Q: The target is ActI, a putative transcriptional activator from Gammaproteobacteria: MKRLPPLPALHTFLITAQCCNFTRAGEQLHITQGAVSRQIAGLEEHLGYALFHRQARGLSLTEQGQALYPRIEQVFDLIGEGSSTPASAARRCKSKPRPACCAGCCPN

The starting design is a minibinder of 86 residues: PTLMQALRANLSKKEVALFRAFFQDDKKMDKMIRIFGRALKKVGSKEQRKLYKEAKDSDEANMLMDGIFTQGDAKVIRAFGKLLNQ

This is the structural model for those sequences.
Amino acid sequence: MKRLPPLPALHTFLITAQCCNFTRAGEQLHITQGAVSRQIAGLEEHLGYALFHRQARGLSLTEQGQALYPRIEQVFDLIGEGSSTPASAARRCKSKPRPACCAGCCPN
Amino acid sequence: PTLMQALRANLSKKEVALFRAFFQDDKKMDKMIRIFGRALKKVGSKEQRKLYKEAKDSDEANMLMDGIFTQGDAKVIRAFGKLLNQ
Repeated sequence: MKRLPPLPALHTFLITAQCCNFTRAGEQLHITQGAVSRQIAGLEEHLGYALFHRQARGLSLTEQGQALYPRIEQVFDLIGEGSSTPASAARRCKSKPRPACCAGCCPN
Repeated sequence: PTLMQALRANLSKKEVALFRAFFQDDKKMDKMIRIFGRALKKVGSKEQRKLYKEAKDSDEANMLMDGIFTQGDAKVIRAFGKLLNQ
């Protein structure tokens, strides 16, 4: 069962990409920034590639992280909808994914 | 490369296992960051030491550590592993 990444780690990845900050992600998830960092590092080890660049200037998504983000967002959108609501209308009302740590990479 | 890939490339299996044990616990992570700072003091560049000193919290220090390790700075990684094993 270790071939699939754990769902909590994927959720943490999604939130961390939105916050662009381990501490802010931890606040949102009600866990420590150390726990966020551990979950991200474990997820990256599981996948075999890095999802974030960690620099003194900040946190940003790698190319692989940018590719993964919308897929994980879609998974959690579907889980959050409970499967009965038409997704097209909900998507138009929801804020677009906001990977803040990718803002310097690809604003478009 | 991932953090763990960079560590495995430069550290012994024992040192990697110690890192993982420290990484699992918030209190040990704080100690590990202090050990990283000592490694920078021993072998780090002037810029690296300045960045560590300027880190406002453990999140910034952790990001600096991760960035230096994933860049493959073997001198810093090996010094860190040696200090961690003590």

Where do they meet?

A: All structures and binding outcomes here are a model's predictions, not measurements. The target's site has a helical part, including F22, T23 and residues from Q33 to E45, and a stretch of strand and loop from R54 to L59. The binder's first three helices mainly face the helical part, while its fifth reaches both.

Q: Taking the binder's swaps in turn, with the starting design as the reference until a variant beats it, what does D to N at position 66 do?

A: Binder D66, in helix 5, rests against target R54 and forms a salt bridge with it. Predicted binding is about the same, so the reference stays. Asparagine still lies against R54, but the bridge goes, as does the packing of binder D59 against target T23. The bridge apparently adds little in this geometry.

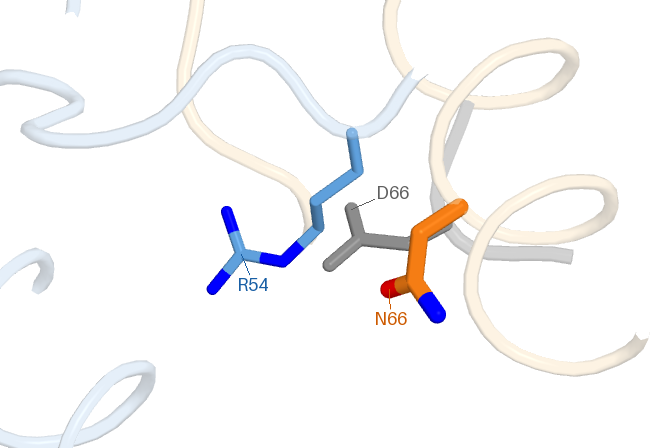
D to N at position 66 beside target R54, with the old side chain gray, the new one orange and the target blue. Here and below, any dashes link polar atoms that lie close in one sampled model; some don't hold up in repeat predictions, and the text doesn't count them.

Q: And D to E at position 66?

A: This replaces the same aspartate paired with target R54. The variant is far more likely to bind, by the model, and becomes the reference. Glutamate keeps the packing and salt bridge and adds a hydrogen bond to target S37. Binder N62 loses its own bond to S37, and packing against target T23 and G58 drops away. The extra methylene probably lets one carboxylate reach both parts of the site.

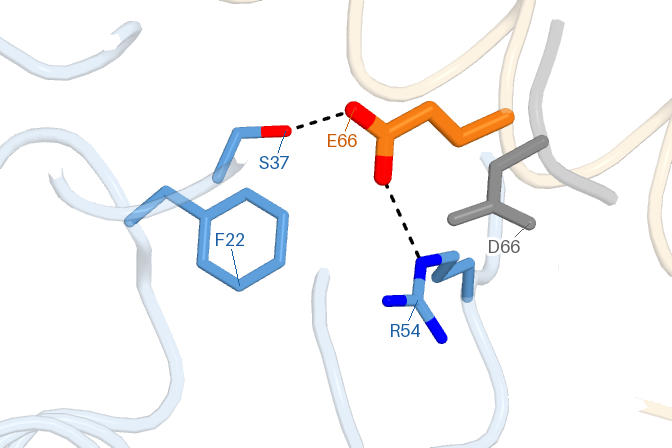
D to E at position 66, with target F22, S37 and R54.

Q: What about M to Y at position 63?

A: Binder M63, also in helix 5, now sits against target F22 and L59. Predicted binding is weaker, and methionine stays. Tyrosine keeps both contacts and adds a hydrogen bond to the backbone of F22, so the contacts don't explain the decline.

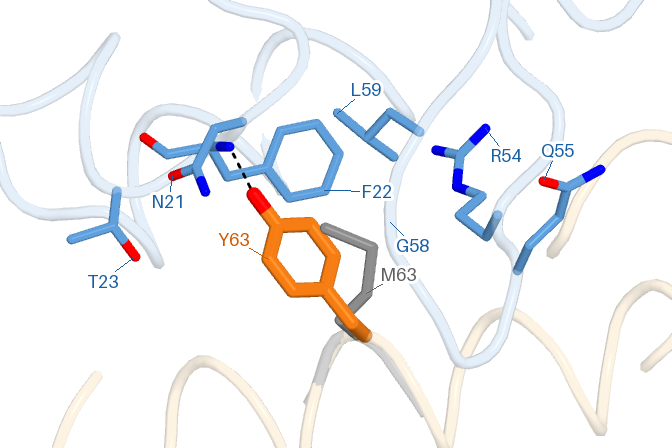
M to Y at position 63, with target residues including F22, R54 and L59.

Q: What happens with F to I at position 23?

A: Binder F23, in helix 2, lies across target S37, R38 and A41, and its backbone hydrogen-bonds to R38. The swap is expected to reduce affinity sharply and is dropped. The model cannot place this binder reliably, leaving no new contacts to read. A shorter, branched side chain may be unable to cover the target helix as a flat ring does.

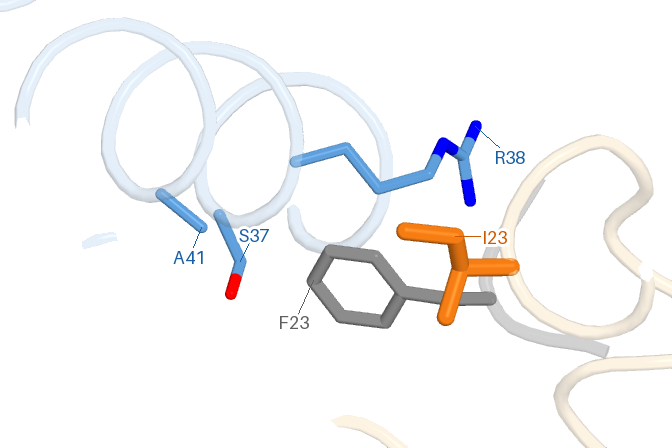
F to I at position 23, with target S37, R38 and A41.

Q: And D to V at position 26?

A: Binder D26, in helix 3, touches and hydrogen-bonds to target T32 and forms a salt bridge with target R38. Predicted binding is much weaker, so aspartate stays. No dependable bound arrangement emerges. Valine's side chain has neither charge nor hydrogen-bonding atoms, which presumably leaves both polar partners unsatisfied.

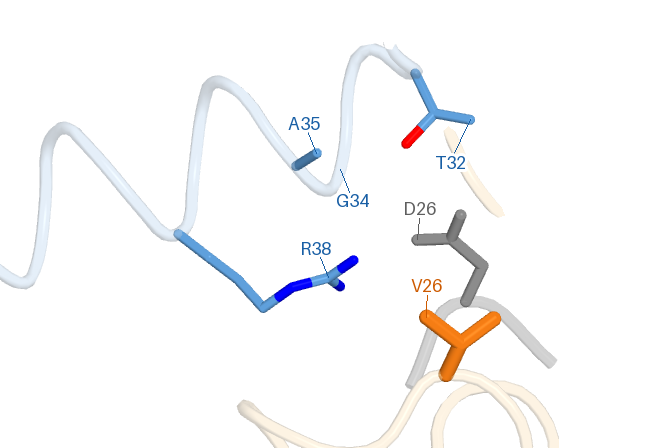
D to V at position 26, with target T32, G34, A35 and R38.

Q: How does M to E at position 63 fare?

A: The methionine contacts target F22 and L59. By the model, this variant is far less likely to bind, and it is set aside. Its placement on the target is uncertain, but burying a charge beside those hydrophobic residues would probably be costly.

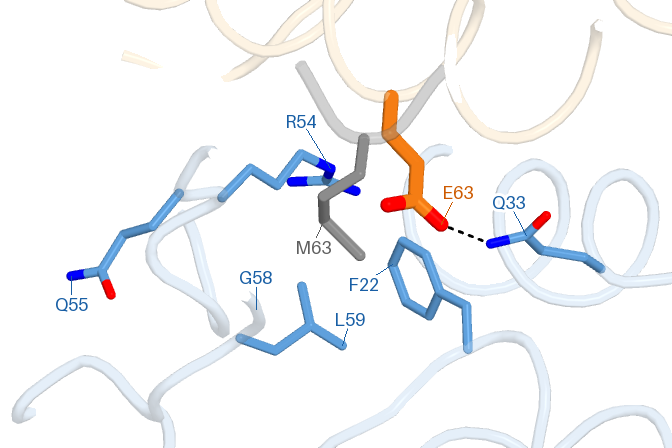
M to E at position 63, with target residues including F22, G58 and L59.

Q: What does G to A at position 67 do?

A: Binder G67, in helix 5, only grazes target R54. The swap is expected to enhance affinity greatly, and A67 joins E66 in the reference. Alanine nestles against target R54 and Q55, and binder M63 regains contact with target G58. The methyl group probably fills a small gap, and alanine may also steady the helix, since it favors that shape more than glycine does.

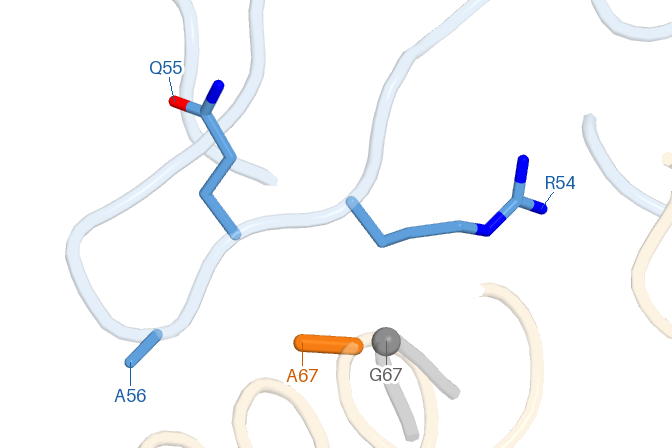
G to A at position 67, with target R54, Q55 and A56.

Q: And M to I at position 63?

A: Methionine now touches target F22, G58 and L59. Predicted binding is far weaker, and the reference holds. Isoleucine reaches only F22. Being hydrophobic seems insufficient here, as a side chain that branches near the backbone falls short of the target's strand.

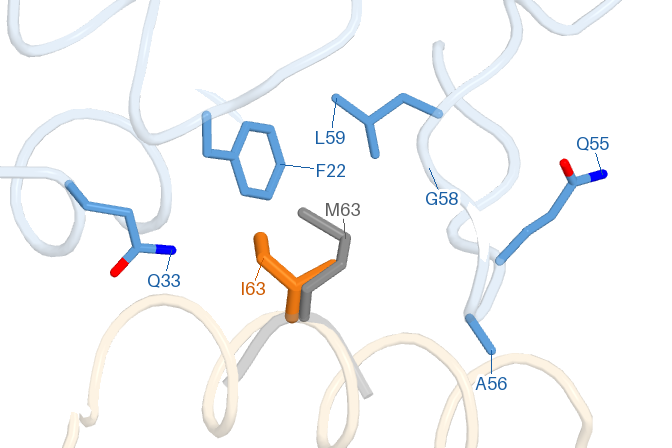
M to I at position 63, with target residues including F22, G58 and L59.

Q: What about T to N at position 70?

A: Binder T70, further along helix 5, leans on target R54. The model makes this variant less likely to bind, so threonine stays. Asparagine still meets R54, but binder E66 no longer packs against that arginine, and binder M63 loses target G58. The swap may disturb how the helix sits.

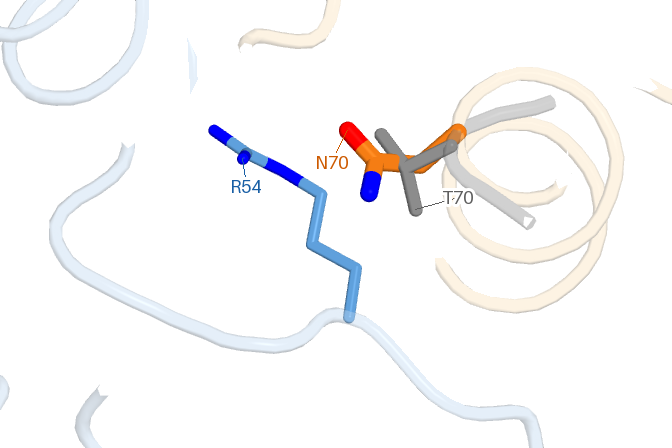
T to N at position 70, with target R54.

Q: How about L to Y at position 64?

A: Binder L64, in helix 5, just brushes target A56. Expected affinity is essentially unchanged, and leucine is retained. Tyrosine makes fuller contact with A56, but that small loop residue may offer too little surface to matter.

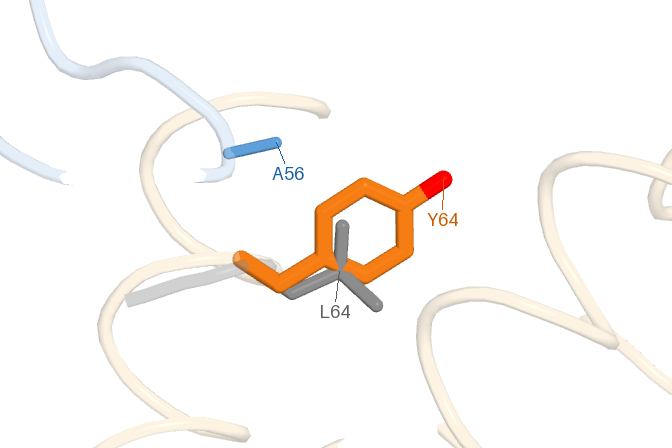
L to Y at position 64, with target A56.

Q: And Q to D at position 71?

A: Binder Q71, in the same helix, has only marginal contact with target R54. The variant is about as likely to bind, by the model, and is not adopted. Aspartate makes no lasting contact with the target, probably because it is too short to pair with the arginine from here.

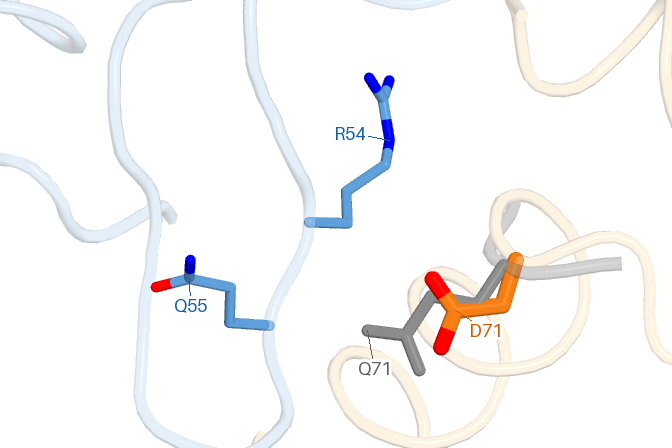
Q to D at position 71, with target R54 and Q55.

Q: What does M to Y at position 63 do in the current reference?

A: With binder A67 present, methionine rests against target F22, G58 and L59. Predicted binding is stronger, and Y63 enters the reference alongside E66 and A67. Tyrosine lies against target F22, R54 and Q55 and hydrogen-bonds to the backbones of target Q55, G58 and L59. Binder N62 gains a hydrogen bond to target Q33, while binder D59 loses its bond to target T23 and binder E66 its packing against target R54.

This swap weakens predicted binding when binder position 67 is glycine, and nothing else differs between the two tyrosine variants. Alanine plausibly seats the helix so that the hydroxyl can reach the target's strand backbone.

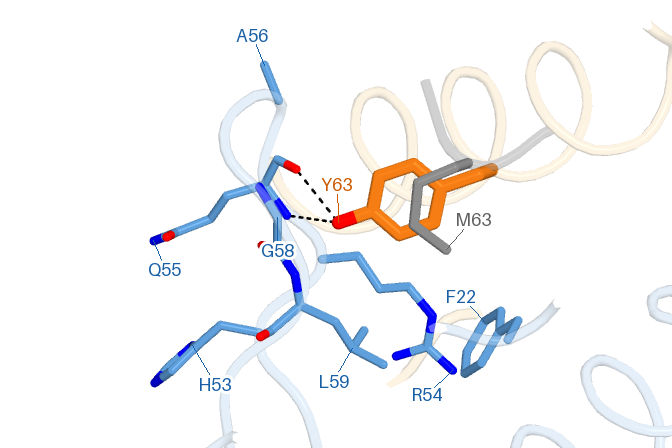
M to Y at position 63, with target residues including F22, Q55, G58 and L59.

Q: What about S to M at position 58?

A: Binder S58, in helix 5, hydrogen-bonds to target Q33 in the starting design but has no stable partner in this reference. Predicted binding hardly moves, and serine stays. Methionine finds no partner either, suggesting that this position now contributes little.

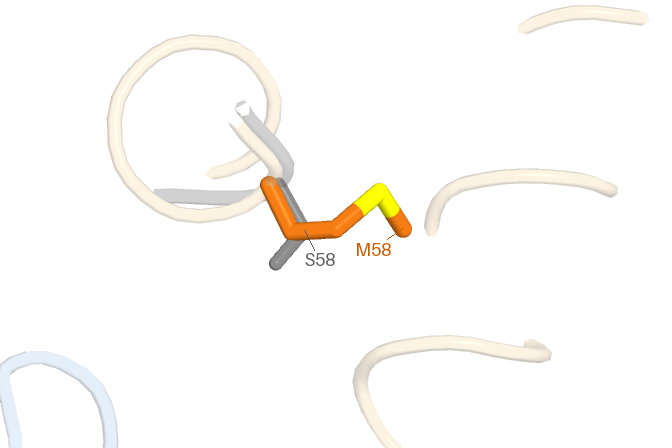
S to M at position 58, with no target residue near enough to be drawn.

Q: And Q to K at position 24?

A: Binder Q24, in helix 2, now only skims target R38. Expected affinity is much the same, so the reference stands. Lysine's contact is equally faint, and its positive charge probably stays far enough from the arginine to avoid much repulsion.

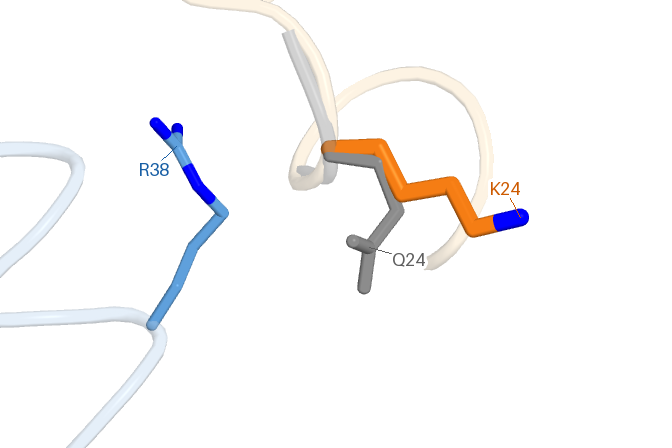
Q to K at position 24, with target R38.

Q: How does F to W at position 23 fare?

A: The phenylalanine covers target S37, R38 and A41, with its backbone bonded to R38. The variant is much less likely to bind, by the model, and is discarded. Tryptophan touches the same residues, but the backbone hydrogen bond disappears and binder D26 loses its packing against target T32. The larger ring may push this region out of alignment. Taken with the isoleucine result, that suggests a close fit to phenylalanine's size and shape.

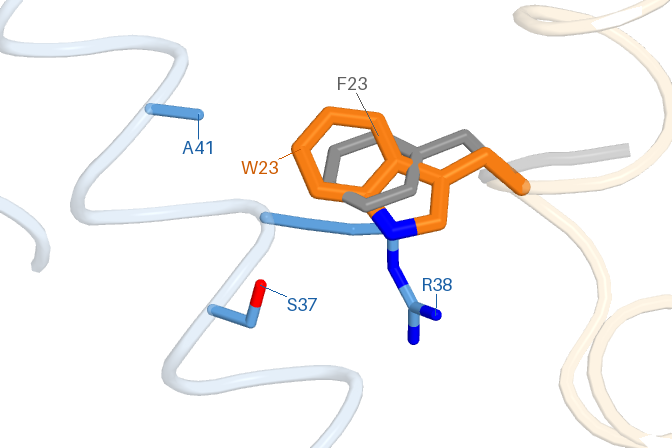
F to W at position 23, with target S37, R38 and A41.

Q: What happens with D to N at position 26?

A: The aspartate holds target T32 by packing and a hydrogen bond, and target R38 by a salt bridge. The swap is expected to reduce affinity greatly and is not kept. Asparagine makes only a hydrogen bond to R38. Since it is nearly the same size as aspartate, the missing charge is the likely cause, which fits valine's result too.

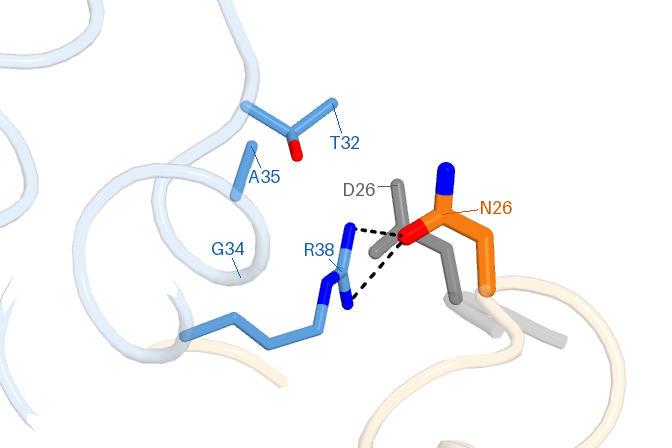
D to N at position 26, with target T32, G34, A35 and R38.

Q: What about M to L at position 29?

A: Binder M29, in helix 3, lies against target G34. Predicted binding is weaker, so methionine remains. Leucine makes only glancing contact with target G34 and R38. Glycine has no side chain to meet the binder halfway, so methionine's reach probably matters.

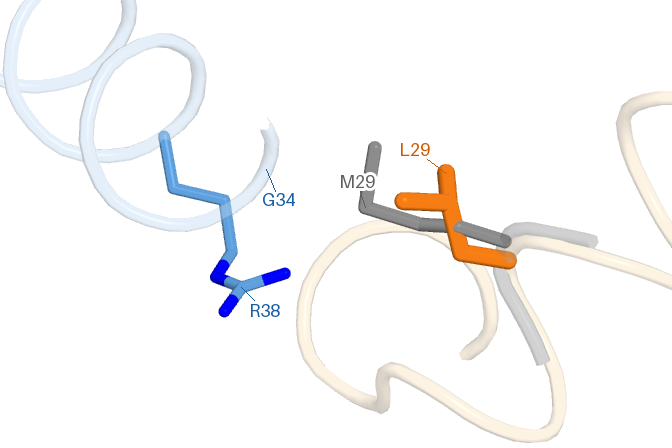
M to L at position 29, with target G34 and R38.

Q: And M to T at position 29?

A: This replaces the same methionine over target G34. The model finds the variant less likely to bind, and the reference is unchanged. Threonine loses G34 and scarcely reaches target R38, although the backbone of binder Q24 regains a hydrogen bond to that arginine. As with leucine, the side chain seems too short.

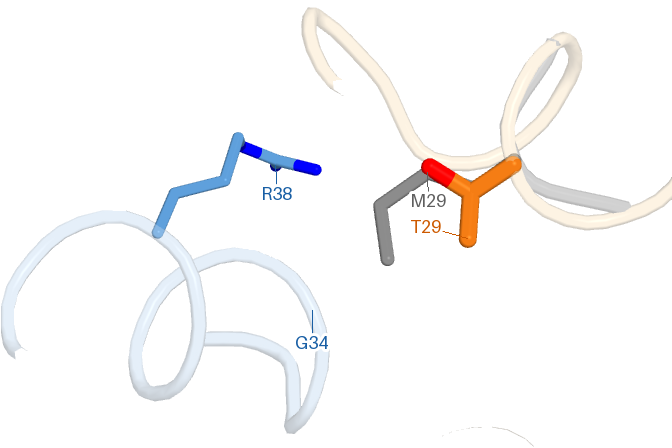
M to T at position 29, with target G34 and R38.

Q: Which design comes out best overall?

A: The one combining D to E at position 66, G to A at position 67 and M to Y at position 63. Its predicted binding is far stronger than the starting design's, and the model is confident of its interface. Its sequence is: PTLMQALRANLSKKEVALFRAFFQDDKKMDKMIRIFGRALKKVGSKEQRKLYKEAKDSDEANYLMEAIFTQGDAKVIRAFGKLLNQ

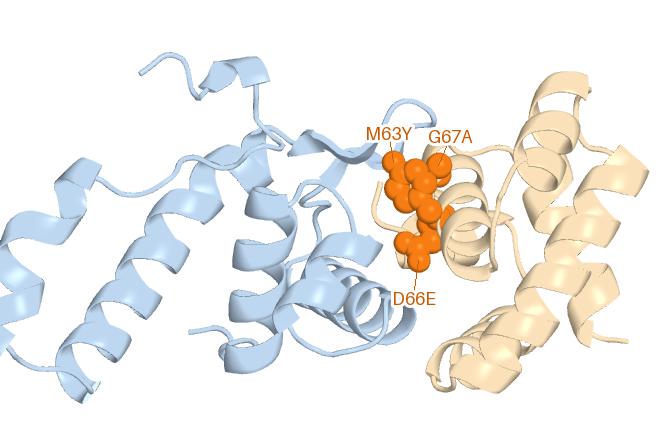
The final complex, with the target pale blue, the binder pale orange and the side chains that differ from the start as orange spheres.

Q: So what does this target want from a binder?

A: Along the target helix carrying R38, the predictions favor phenylalanine at binder position 23 to cover the surface, aspartate at 26 to link target T32 and R38, and a long, flexible methionine at 29 to reach target G34. Binder R8 and R20 also form salt bridges with target E45, though no variant tests them.

In binder helix 5, they favor glutamate at 66, long enough to span target S37 and R54, and alanine at 67 against target R54 and Q55. With that alanine in place, tyrosine at 63 is preferred, offering a ring to target F22 and a hydroxyl to the strand backbone.

They disfavor removing the charge at binder position 26, isoleucine or tryptophan at 23, shorter side chains at 29, glutamate or isoleucine at 63, and asparagine at 70. The swaps tried at the fringe positions 24, 58, 64 and 71 make little difference. As position 63 shows, a rejected side chain can be worth revisiting once its neighbor a helical turn away has changed.